Engineer: The target is methylated-DNA--[protein]-cysteine S-methyltransferase from the Terrabacteria group: MPPTDERIRYATTRTTLGQLLVACSDAGICAVSLGNNDAELLAGLKSRFPRAQIEPANSAMEFPVEAIATIVEEPASARPDTLSLDMRGTPFQLSVWSALTEIEPGTTITYGELARRVGRPTAVRAVARACGANPVGVLVPCHRVIGADGSLTGYASGVERKAALLEREGVR

The starting nanobody, numbered sequentially along its chain, is: QVQLQESGGGLVQPGGSLRLSCAASGDTFSIKRVGWYRQSPGKQRELVATINSFGIIIHVYSVKGRFTISRENAKNAWYLQMNSLKPEDTGVYYCHASLRGNRESWGQGTQVTVSS

Analyst: All structures here are model-generated and all binding effects are predicted from them, so neither is measured.

Engineer: What does the first trial, L99S in the binder's CDR3, do?

Analyst: It is predicted to be neutral. Neither leucine nor serine keeps a consistent contact with the target, which probably explains why swapping a greasy side chain for a small polar one matters so little. The starting design remains the running best.

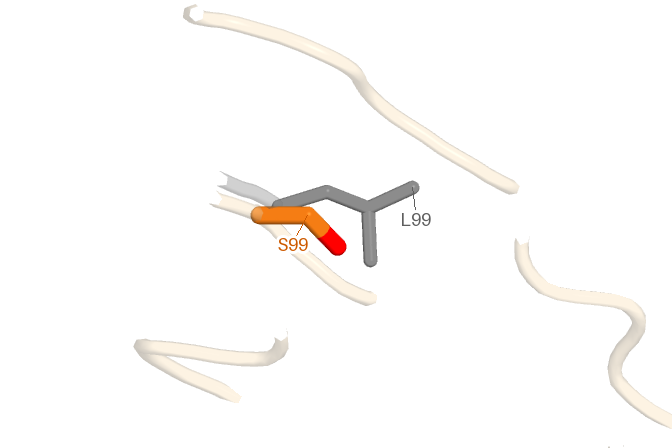
L99S has no target residue near enough to draw; close-ups show the old side chain in gray, the new one in orange and target residues in blue. Throughout, dashed lines are the polar contacts of just the one model drawn; only those that persist from model to model count as bonds in the text.

Engineer: What about T50R in CDR2?

Analyst: Predicted affinity is lower, so Thr50 stays. The threonine only grazes the target's helical Ser98, and the arginine variant cannot be placed reliably. A long, charged side chain may be hard to accommodate against that helix.

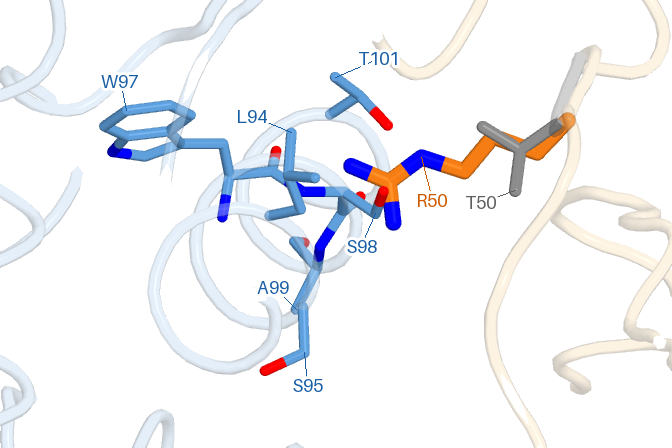
T50R is laid onto the earlier design's pose, beside target Leu94, Trp97, Ser98 and Thr101.

Engineer: And T50L at the same position?

Analyst: That mutation is predicted to be neutral and is not kept. Leucine rests more fully against target Ser98, but binder Arg33 stops packing against that same serine, so one contact may simply replace another.

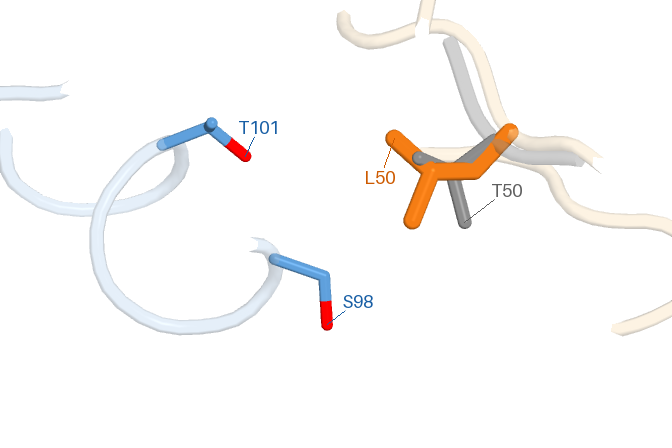
T50L is shown with target Ser98 and Thr101.

Engineer: How does G55P in CDR2 fare?

Analyst: Predicted affinity is about the same, and Gly55 stays. The glycine makes a backbone hydrogen bond with the backbone of Leu83, on a target strand. The proline variant's pose is uncertain, so the contacts cannot explain why this rigid residue is tolerated.

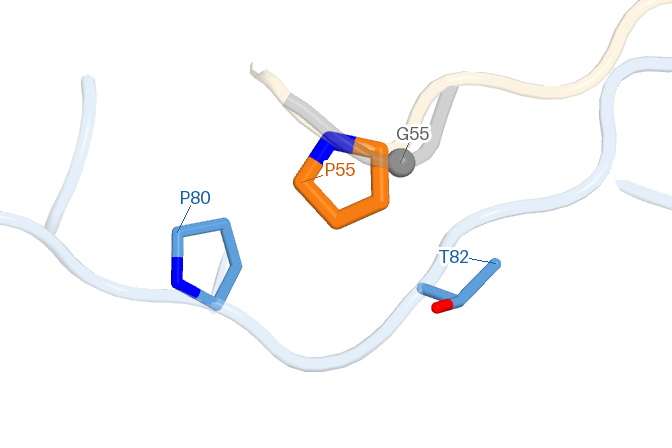
G55P is shown near target Pro80 and Thr82.

Engineer: What happens with N52S, also in CDR2?

Analyst: Predicted affinity is much higher, and this becomes the running best. Asn52 hydrogen-bonds to the backbone of target Thr101, whereas serine just nestles against that residue. Binder Ile56 also gains packing against target Leu83 and Thr101. The shorter side chain plausibly lets the loop settle more snugly, outweighing the lost hydrogen bond.

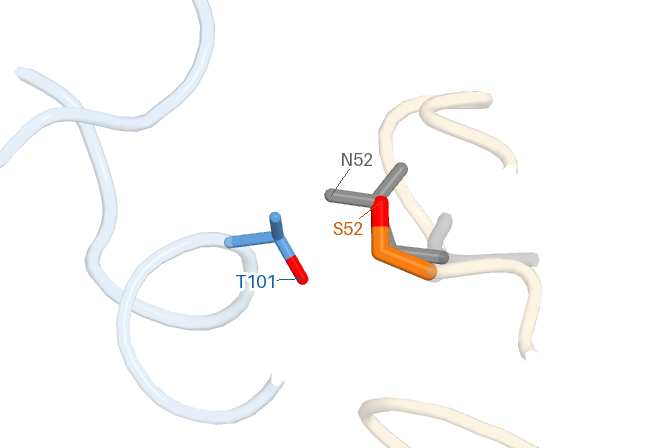
N52S is shown beside target Thr101.

Engineer: With Ser52 in place, what does G55S do?

Analyst: It is predicted to be neutral. Serine keeps the backbone bond to target Leu83 and adds contact with Thr82, while binder His59 gains hydrogen bonds to target Ser84 and the Leu85 backbone. These additions bring no clear advantage, and the running best is unchanged.

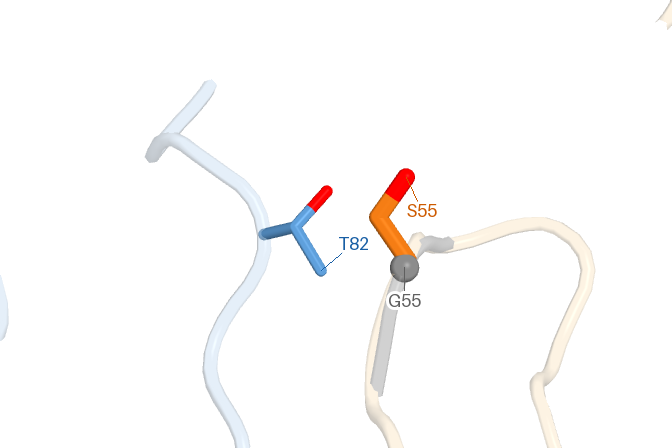
G55S is shown beside target Thr82.

Engineer: How about S52K?

Analyst: It is predicted to be strongly deleterious, so Ser52 is retained. Serine fits against target Thr101, while the lysine variant has no dependable pose. Since serine also outperforms asparagine, the likely reading is that this spot has room for only a small side chain.

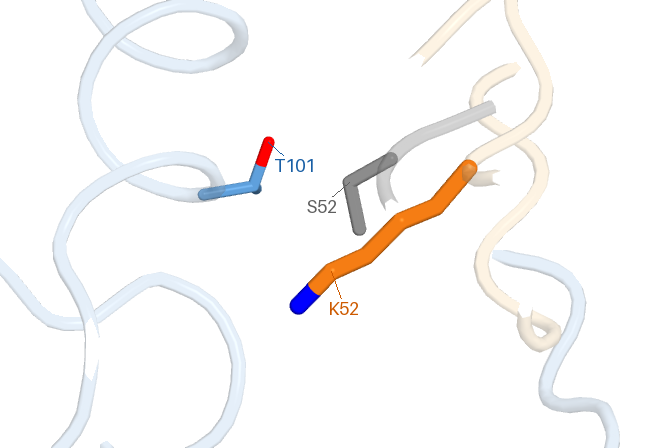
S52K is shown with target Thr101.

Engineer: What comes of I57Y in CDR2?

Analyst: Predicted affinity is lower, and the mutation is dropped. Ile57 pairs its backbone with target Leu83 and Leu85 and leans on Ser84. Tyrosine preserves all that and reaches Thr82. Binder His59 gains backbone bonds to target Leu85 and Met87, but binder Gly55 loses its bond to Leu83. The bulky ring may shift the strand pairing unfavorably.

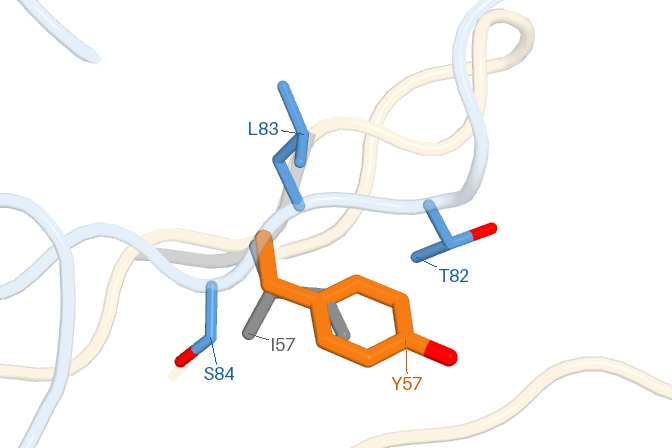
I57Y is shown alongside target Thr82, Leu83 and Ser84.

Engineer: And I57T?

Analyst: Here predicted affinity is much lower, so Ile57 remains. The variant cannot be positioned with confidence, leaving the fate of the strand pairing unknown. Threonine is branched like isoleucine but smaller and polar. Together with tyrosine, it suggests a preference for a medium-sized hydrophobic side chain.

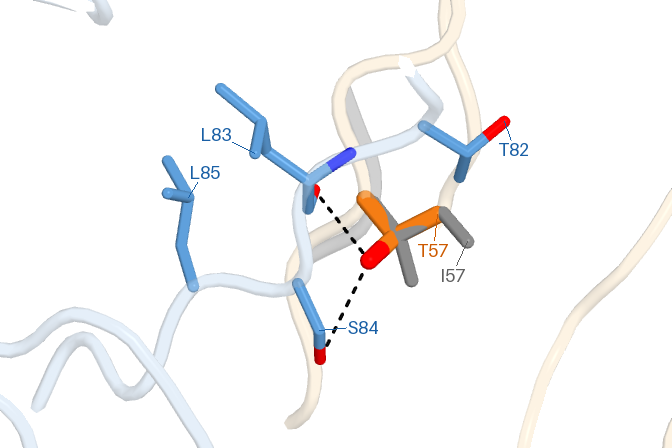
I57T is shown with target Thr82, Leu83, Ser84 and Leu85.

Engineer: Over in CDR1, what does K32N do?

Analyst: The mutation is predicted to be strongly deleterious, and Lys32 stays. Both residues touch target Glu102, and asparagine even removes a positive charge near target Arg117, so the contacts alone don't explain the drop. Perhaps lysine's attraction to the glutamate outweighs its repulsion from the arginine.

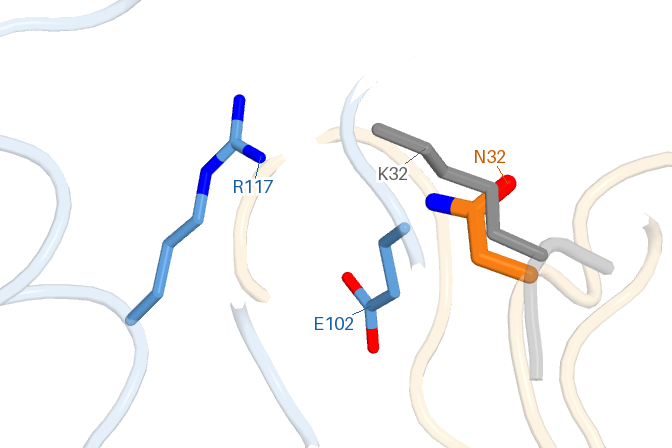
K32N is shown with target Glu102 and Arg117.

Engineer: Back in CDR2, how does G55K turn out?

Analyst: It is predicted to be beneficial and joins N52S in the running best. Lysine retains the backbone bond to target Leu83 and lies against Thr82. Binder His59 gains backbone bonds to target Leu85 and Met87, although binder Arg100 loses a salt bridge to target Glu104. Longer strand pairing may help, but serine here makes some of the same gains without benefit, so lysine's length or charge could also matter.

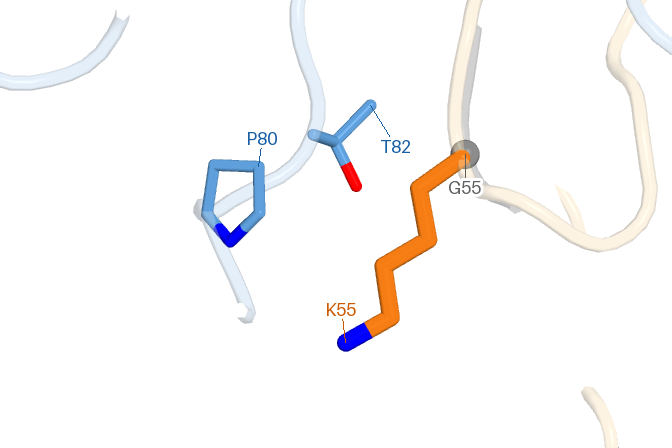
G55K is shown near target Pro80 and Thr82.

Engineer: What if that lysine changes again, in K55F?

Analyst: Predicted affinity is lower, so Lys55 carries forward. Phenylalanine makes the same contacts with target Thr82 and Leu83, but packing is lost between binder Ile57 and target Ser84, and between binder Ile58 and target Ser98. A stiff ring may unsettle its neighbors where flexible lysine can adapt.

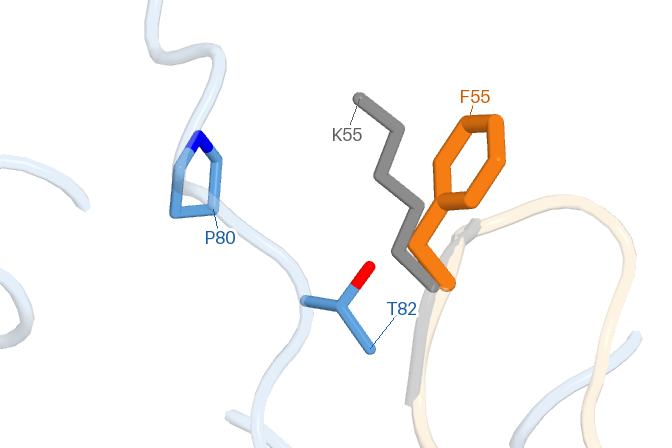
K55F is shown with target Pro80 and Thr82.

Engineer: What is the effect of H59F in CDR2?

Analyst: It is predicted to be highly deleterious and is discarded. His59 forms backbone hydrogen bonds with target Leu85 and Met87, while phenylalanine only brushes those residues and Ser84. A salt bridge between binder Lys32 and target Glu102 also disappears. The larger, nonpolar ring seems to keep the backbone from pairing, so even backbone bonds can depend on the side chain.

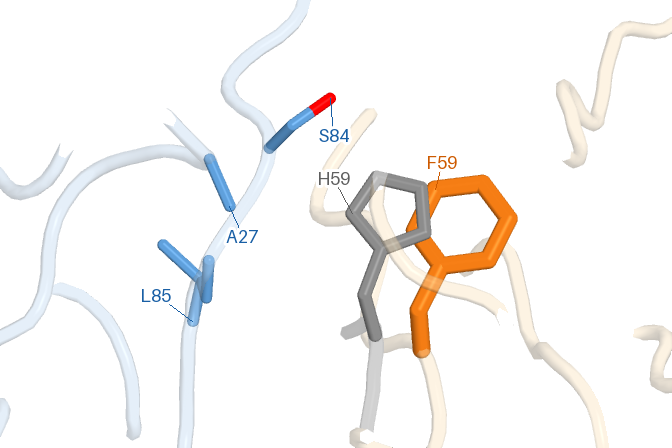
H59F is shown with target Ala27, Ser84 and Leu85.

Engineer: How does R33E in CDR1 do?

Analyst: Predicted affinity is far lower, and Arg33 is kept. On the target helix, arginine forms a salt bridge with Glu102, hydrogen-bonds to the Ser98 backbone and packs against both. Glutamate finds a hydrogen bond to target Thr101 but puts a negative charge beside Glu102. Turning attraction into repulsion is the probable cause.

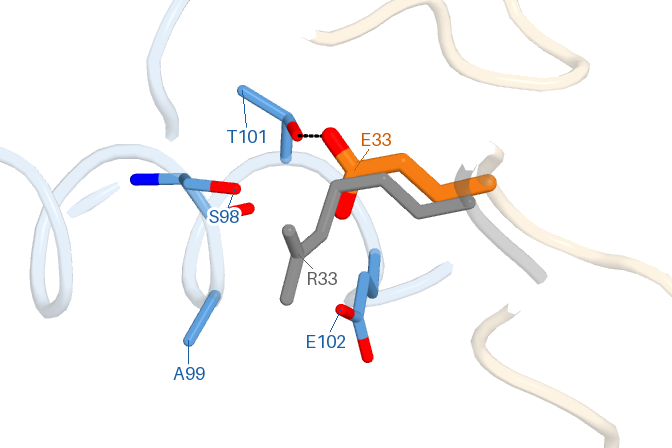
R33E is shown with target Ser98, Ala99, Thr101 and Glu102.

Engineer: What about F54T in CDR2?

Analyst: Predicted affinity is higher, making this the running best. Phe54 lies against target Glu102, Glu104 and Pro105. Threonine keeps the Glu104 contact and adds a hydrogen bond to the backbone of target Thr101. A small hydroxyl-bearing residue probably suits this acidic patch better than a hydrophobic ring.

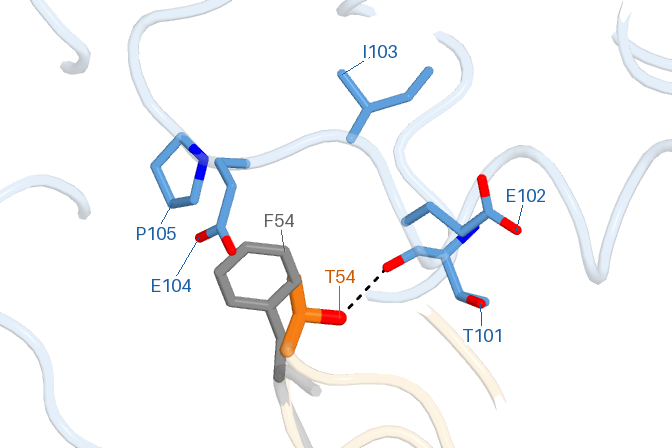
F54T is shown with target Thr101, Glu102, Glu104 and Pro105.

Engineer: Which design is best overall?

Analyst: It is N52S/F54T/G55K, whose predicted affinity is much higher than the starting design's and whose interface is modelled with confidence: QVQLQESGGGLVQPGGSLRLSCAASGDTFSIKRVGWYRQSPGKQRELVATISSTKIIIHVYSVKGRFTISRENAKNAWYLQMNSLKPEDTGVYYCHASLRGNRESWGQGTQVTVSS

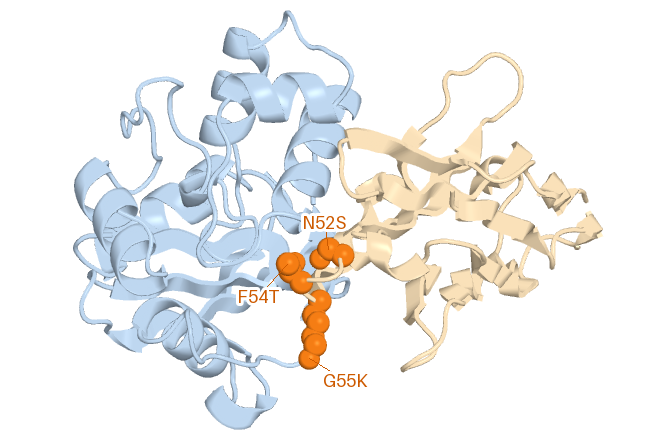
The final complex is shown with the target in pale blue, the binder in pale orange and the N52S/F54T/G55K side chains as orange spheres.

Engineer: So what does this target want from a binder?

Analyst: The predictions favor a binder that pairs its backbone with the target strand at Leu83, Leu85 and Met87, here through binder Lys55, Ile57, His59 and Tyr61. Among the residues tried, they prefer flexible lysine at 55, hydrophobic isoleucine at 57 and polar histidine at 59. Binder Ile56, Ile58 and Val60 add nonpolar packing across target Leu85, Met87 and Leu94, though no trial tests them.

Along the target helix, they favor positive side chains at binder positions 32 and 33 facing Glu102, a small residue at 52 against Thr101, and a small hydrogen-bond donor at 54 for the Thr101 backbone.

They disfavor removing the charge at 32 or reversing it at 33, long charged residues at 50 or 52, phenylalanine at 54 or 59 or in place of Lys55, and tyrosine or threonine at 57. Extra contacts alone are a poor guide, since several variants gain them with no rise in predicted affinity.